Design review of a minibinder against a Chloroflexota ferredoxin-type protein

The target is a 4Fe-4S ferredoxin-type domain-containing protein from Chloroflexota.

Target sequence: MTSIVRGIYQINVYKELCKACGLCVAWCPQDVLAADAEGYPITPHLAQCINCKLCERHCPDFAIEVIPPEVEVADVQSILHAR

Starting design, a 94-residue minibinder: PMLEHFGMSVRELMYYEERYIPEIIRAVHSSSEFRNYMKRMKKAGRVDADELRNRLRIHLRNFSEREIDEMAKLIQMHVEYPDEYVEFMRRQLQ

Modelled complex:
């Protein structure tokens, strides 16, 4: 495989923890996040995420997480020898 | 009053947020047991400090007892002073 696909960061929100305070939307510098009609975060511009962690750092309910994308295998030797 | 209650300066809060929040988030999202515990605490609006420290030891490995104590205070602040915390963080944003 010579085609490299750069992954998009994923954002997971546990709504059972989230209180729809809006801090994550307010702090996102890339406009990744927006609030739905009830105030919960949605990700209309997910591909713009740069993993700056500001949404995580400012969530008082620990309800939002930025998940690294599936990456191309950049160092197979390192992965195989880690264990 | 929030920070004073916990004996924490603004600089300490910002440092603990940067250092510990990502690890707490990972634990919450990787363990349904810890996530359900967090949900119960937030619904109750208060924390049993000994239980919280024990749970942190289980789900956040490789942290010293001092670090566990600091994380527990941070979580307790978020659980017991949620409105004050939100207002504080909004002021940081302007």
């Amino acid at each position: 495989m010579t085609s490299i696909v750069r992954g998009i960061y994923q954002i997971n929100v546990y709504k059972e923890l989230c209180k729809a305070c809006g801090l994550c939307v307010a702090w996102c510098p890339q406009d990744v996040l927006a609030a739905d009609a009830e105030g919960y975060p949605i990700t209309p511009h997910l591909a713009q995420c740069i993993n700056c962690k500001l949404c995580e750092r400012h969530c008082p309910d620990f309800a939002i997480e930025v998940i690294p994308p599936e990456v191309e295998v950049a160092d197979v030797q390192s992965i195989l020898h880690a264990r | 009053p929030m920070l004073e209650h916990f004996g924490m300066s603004v600089r300490e809060l910002m440092y603990y947020e940067e250092r510990y929040i990502p690890e707490i988030i990972r634990a919450v999202h990787s363990s349904s047991e810890f996530r359900n515990y967090m949900k119960r605490m937030k619904k109750a609006g208060r924390v049993d400090a000994d239980e919280l420290r024990n749970r942190l030891r289980i789900h956040l490995r490789n942290f010293s007892e001092r670090e566990i104590d600091e994380m527990a205070k941070l979580i307790q602040m978020h659980v017991e002073y949620p409105d004050e915390y939100v207002e504080f963080m909004r002021r940081q944003l302007q």

All structures here are predicted, and every statement about binding is computed from them rather than measured.

The first step, Q92E, leaves predicted binding about the same, so the starting design stays as the reference. Gln92, in the binder's sixth helix, lies against the target's Trp27, and the similarly shaped glutamate keeps that contact.

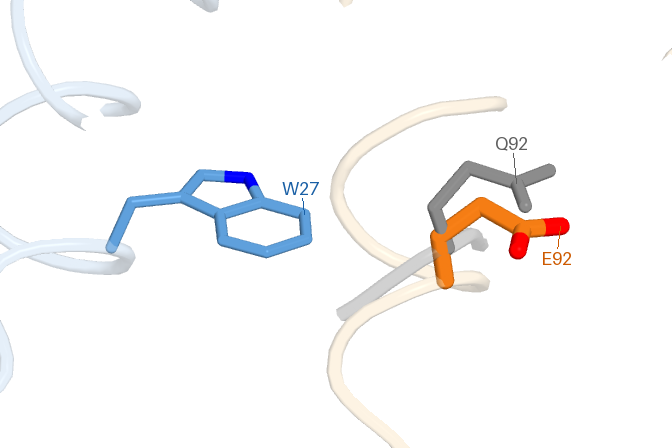
Q92E beside the target's Trp27, with the old side chain in gray, the new one in orange and target residues in blue. Here and below, any dashes link polar atoms that lie close in one sampled model; some don't hold up in repeat predictions, and the text doesn't count them.

K42Y gives a poorer predicted binder and is dropped. Lys42, in the binder's third helix, forms a salt bridge with the target's Asp61 and a hydrogen bond to the backbone of Pro60. Tyrosine has no positive charge to offer this acidic loop, a plausible cause, though the variant cannot be placed reliably enough to read its contacts.

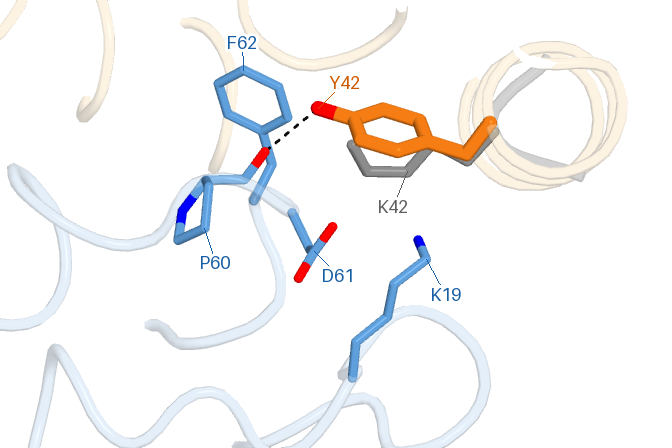
K42Y with the target's Lys19, Pro60, Asp61 and Phe62.

E18I makes no real difference to predicted binding and is not kept. Glu18, in the binder's second helix, only grazes the target's Arg57. Isoleucine rests against it more fully, and the binder's Arg35 reaches the target's Leu17, without any evident benefit.

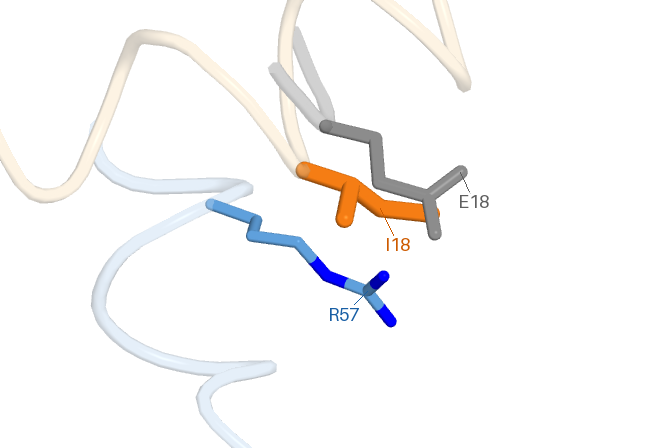
E18I next to the target's Arg57.

With H78Q, the design is predicted to bind more tightly and becomes the reference. His78, in the binder's fifth helix, touches the target's Pro60 and Phe62 and hydrogen-bonds to the Pro60 backbone. Glutamine retains only the contact with Pro60. The binder's Ile25 and His29 also lose interactions with the target's Glu65, and its Ile75 leaves Phe62. A flexible amide may fit more easily than a ring, but the contacts do not explain the gain.

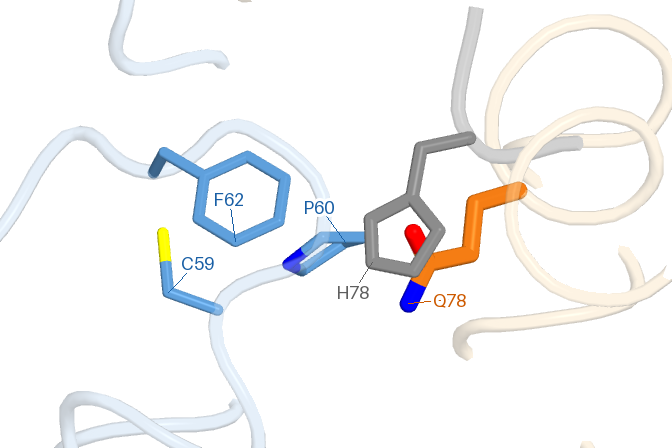
H78Q with the target's Cys59, Pro60 and Phe62.

L93F is expected to be a much weaker binder and is discarded. Leu93, near the binder's C-terminus, sits against the target's Ala26 and Trp27. The phenylalanine variant has no dependable modelled position on the target, so the idea that its ring is too bulky for this spot is only an inference.

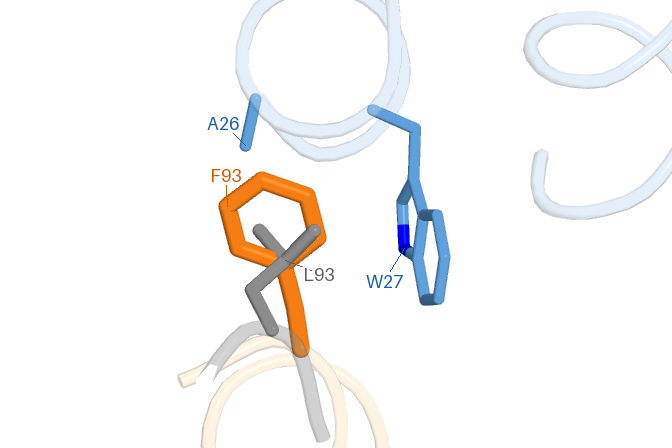
L93F beside the target's Ala26 and Trp27.

Q92Y is also a far poorer predicted binder, and the reference stands. The binder's Gln92 contacts the target's Trp27, but with tyrosine there the arrangement of the complex becomes uncertain. Since glutamate was tolerated, the ring's bulk or rigidity is a likelier problem than the loss of the amide.

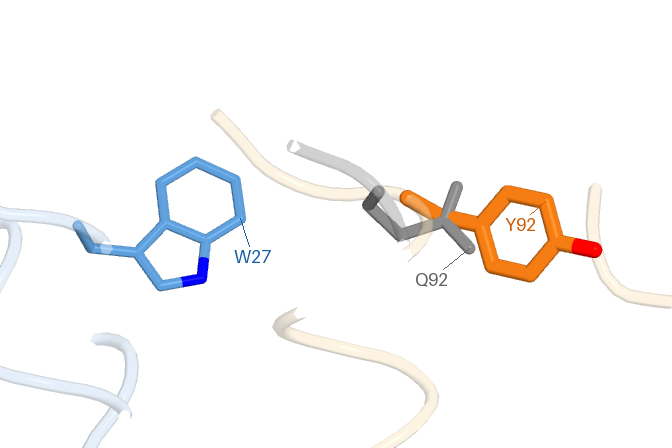
Q92Y near the target's Trp27, with the variant laid onto the earlier design's pose.

L93V is predicted to bind about as well as the reference and is not carried forward. Like the binder's leucine, valine touches the target's Ala26 and Trp27. Together with the phenylalanine result, this suggests that the site accepts a smaller aliphatic group more readily than a larger aromatic one.

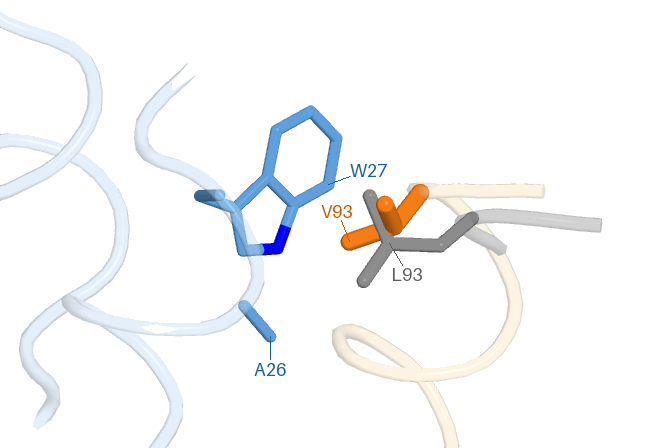
L93V against the target's Ala26 and Trp27.

M14F yields a better predicted binder, which takes over as the reference. Met14, in the binder's second helix, has no consistent contact with the target, whereas phenylalanine reaches the target's Trp27 and His58. Its ring probably helps by covering these aromatic side chains. The binder's Glu18 also settles against the target's Arg57 and its Ile25 regains Glu65, although its Arg26 comes near the likewise positive Lys53 of the target.

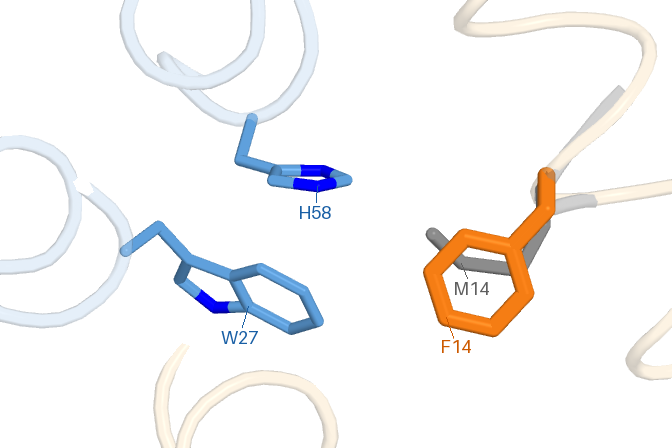
M14F with the target's Trp27 and His58, with the old binder laid onto the new pose.

E17I leaves predicted binding essentially level and is set aside. The binder's Glu17 lies along the target's Arg57 and hydrogen-bonds to His58. Isoleucine keeps the first contact but cannot make the second. The binder's Phe14, Tyr85 and Phe14's neighbor at Trp27, Met89, each give up some packing, while its His29 gains a hydrogen bond to the target's Asn12, so the changes may offset one another.

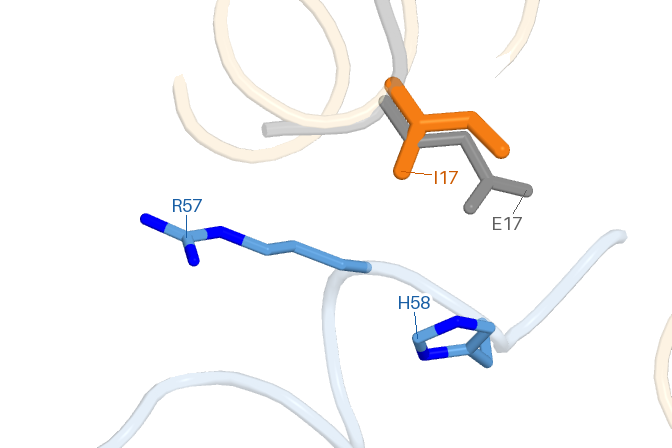
E17I beside the target's Arg57 and His58.

E18F is predicted to bind more weakly and is not adopted. In the current reference, the binder's Glu18 forms a salt bridge with the target's Arg57. Phenylalanine still touches the arginine but cannot pair with its charge, and the binder's Arg35 loses its hydrogen bond to the target's Tyr14. Isoleucine was harmless here before that bridge had formed, so either the lost bridge or the ring's size could be responsible.

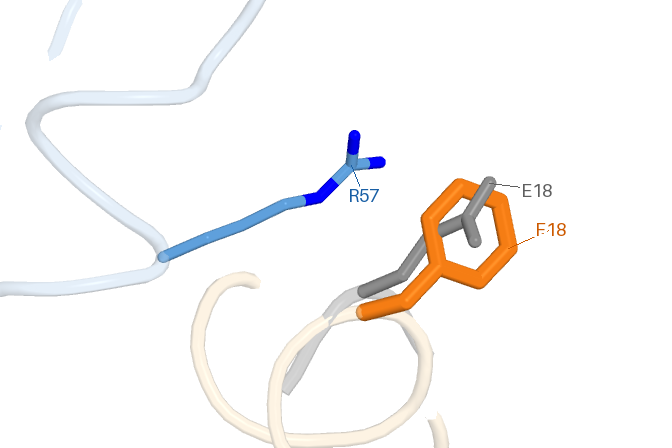
E18F next to the target's Arg57.

The paired edit K39R/K42R produces a poorer predicted binder, leaving the reference as it is. At binder position 39, arginine adds the target's Glu16 to the existing Leu17 contact. At 42, it keeps the salt bridge with the target's Asp61 but trades the hydrogen bond to Pro60 for a backbone-mediated one with Lys19, bringing like charges together. That repulsion may be the cost, and charge alone may not suffice at 42, but the two edits are not separated.

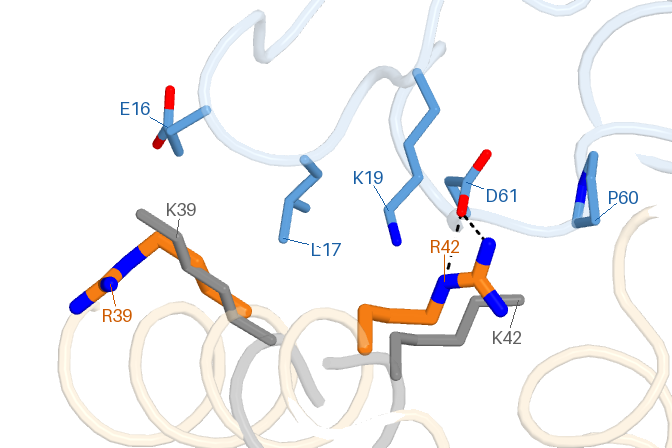
K39R/K42R with the target's Glu16, Leu17, Lys19, Pro60 and Asp61.

E18Q/R26N is predicted to bind far more weakly and is dropped. The binder's Gln18 loses the salt bridge and hardly reaches the target's Arg57. Asn26 removes the binder's positive charge near the target's Lys53 but finds no lasting partner. The binder's Phe14, Ile25 and His29 also lose interactions with the target's His58, Glu65 and Phe62, respectively. The whole second helix appears to sit less well, though neither edit can be blamed alone.

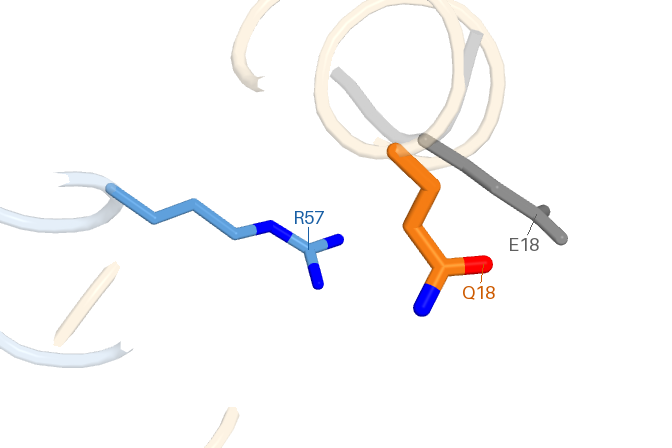
E18Q near the target's Arg57, with the old binder laid onto the new pose.

K39S has little effect on predicted binding and is not retained. The binder's Lys39 leans on the target's Leu17, which the short serine only brushes. That contact seems to contribute little.

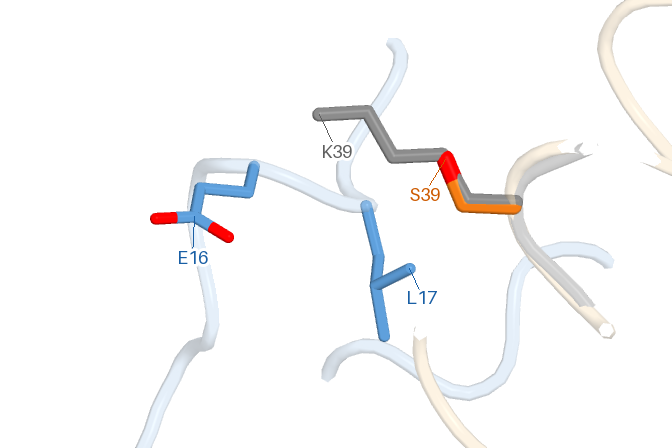
K39S with the target's Glu16 and Leu17.

Y85R/M89L is a comparable predicted binder, so the reference is unchanged. The binder's Tyr85 covers the target's Leu23 and Pro60, while arginine only skims Pro60. Leucine at 89 keeps methionine's contacts with the target's Leu23 and His58, gives up Trp27 and picks up Pro60, perhaps filling in for the tyrosine. Elsewhere, the binder's His29 and Lys42 gain interactions as its Phe14, Glu17 and Glu18 lose some.

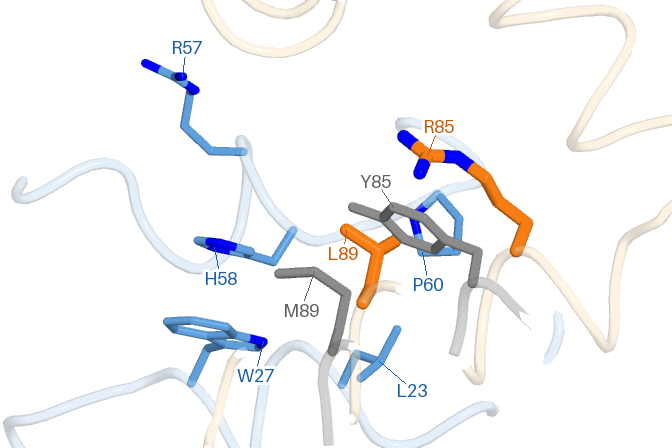
Y85R/M89L with the target's Leu23, Trp27, Arg57, His58 and Pro60.

With E17Q, the design is expected to be a stronger binder and becomes the reference. The binder's Glu17 contacts the target's Arg57 and hydrogen-bonds to His58, yet glutamine only lightly touches either. The binder's His29 gains a hydrogen bond to the target's Asn12, while its Phe14 and Tyr85 lose His58 and Leu23. Those same shifts accompanied isoleucine, which brought no gain, so the contacts leave this result unexplained. A neutral but polar side chain may suit the site best.

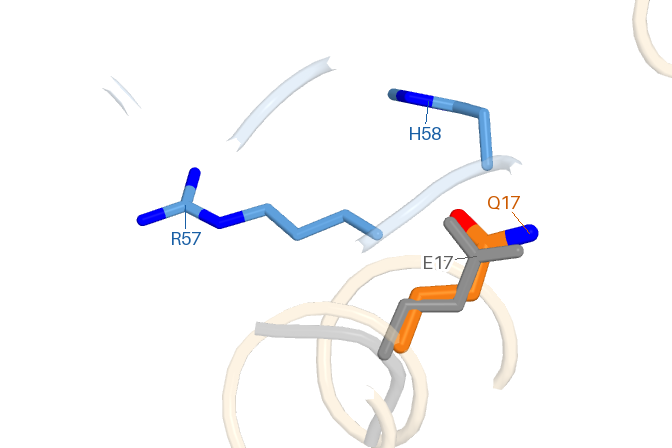
E17Q beside the target's Arg57 and His58.

P22V/Q92R is predicted to bind about as tightly as the reference and is not kept. The binder's Pro22 touches the target's Arg57, whereas valine meets Lys53 and Glu56. Arginine at 92 stays against the target's Trp27, as the other flexible polar residues did. The binder's Gln17 gains a hydrogen bond to the Arg57 backbone, but its Val28 and His29 slip off the target's Phe62 and Ile64.

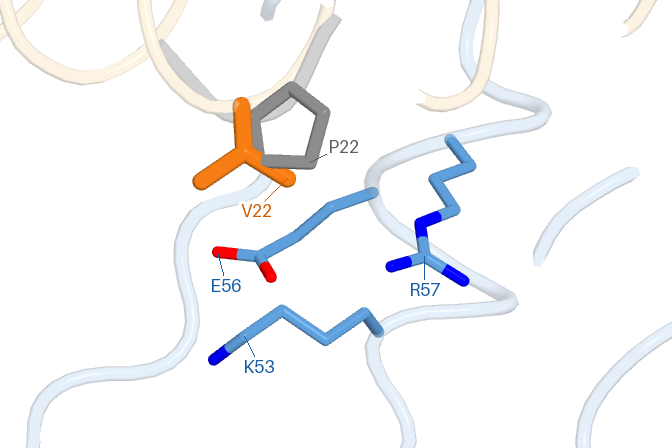
P22V with the target's Lys53, Glu56 and Arg57.

I25T/M89F gives a better predicted binder and is carried forward. The binder's Ile25 spans the target's Glu56, Phe62 and Glu65, while the smaller, polar threonine touches only Glu65. Phe89 keeps methionine's contacts with the target's Leu23 and His58 and the backbone-mediated hydrogen bond to Trp27, but not the packing against Trp27. The binder's Gln17 now hydrogen-bonds to the target's His58 and the Arg57 backbone, and its Lys42 lies less closely against Asp61. Better seating of Gln17 may contribute, but neither edit can take the credit alone.

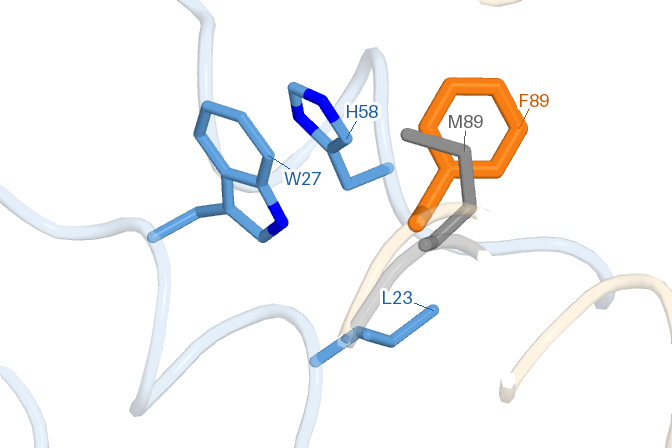
M89F with the target's Leu23, Trp27 and His58.

This last reference is the best design overall. It carries M14F/E17Q/I25T/H78Q/M89F and is expected to be a much stronger binder than the start, with a confidently modelled interface.

Final design: PMLEHFGMSVRELFYYQERYIPEITRAVHSSSEFRNYMKRMKKAGRVDADELRNRLRIHLRNFSEREIDEMAKLIQMQVEYPDEYVEFFRRQLQ

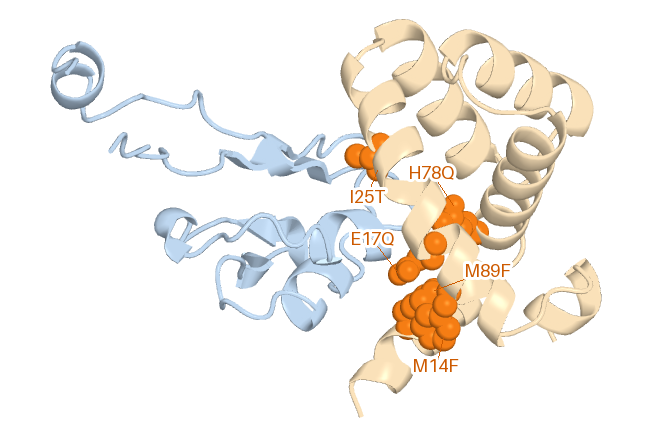
The final complex, with the target in pale blue, the binder in pale orange and the side chains that differ from the start as orange spheres.

The predictions favor nonpolar cover for the target's Phe62, supplied by the binder's Ile21, Ile24, Val28, Met38 and Ile75, and for its Leu23, Ala26 and Trp27, supplied by Val86, Phe89 and Leu93. Polar anchors surround these patches. The binder's His29 hydrogen-bonds to the target's Asn12, Glu65 and the backbone of Phe62 and Ala63, its Arg35 to Tyr14, and its Arg90 to the Cys21 backbone. Apart from Phe89 and Leu93, these residues were never varied, so their roles rest on the modelled contacts alone.

Among the tested binder positions, the predictions favor lysine at 42 for the target's Pro60 and Asp61, glutamine at 78 beside Pro60, and glutamine at 17 with glutamate at 18 facing Arg57 and His58. Phenylalanine is preferred at 14, although its contacts do not persist in the final model, and Thr25 and Phe89 are supported only as a pair. Position 39 tolerates a small residue, 92 a flexible polar one, and 93 leucine or valine. The edits to avoid are aromatic rings at 18, 42, 92 and 93, and the combinations K39R/K42R and E18Q/R26N.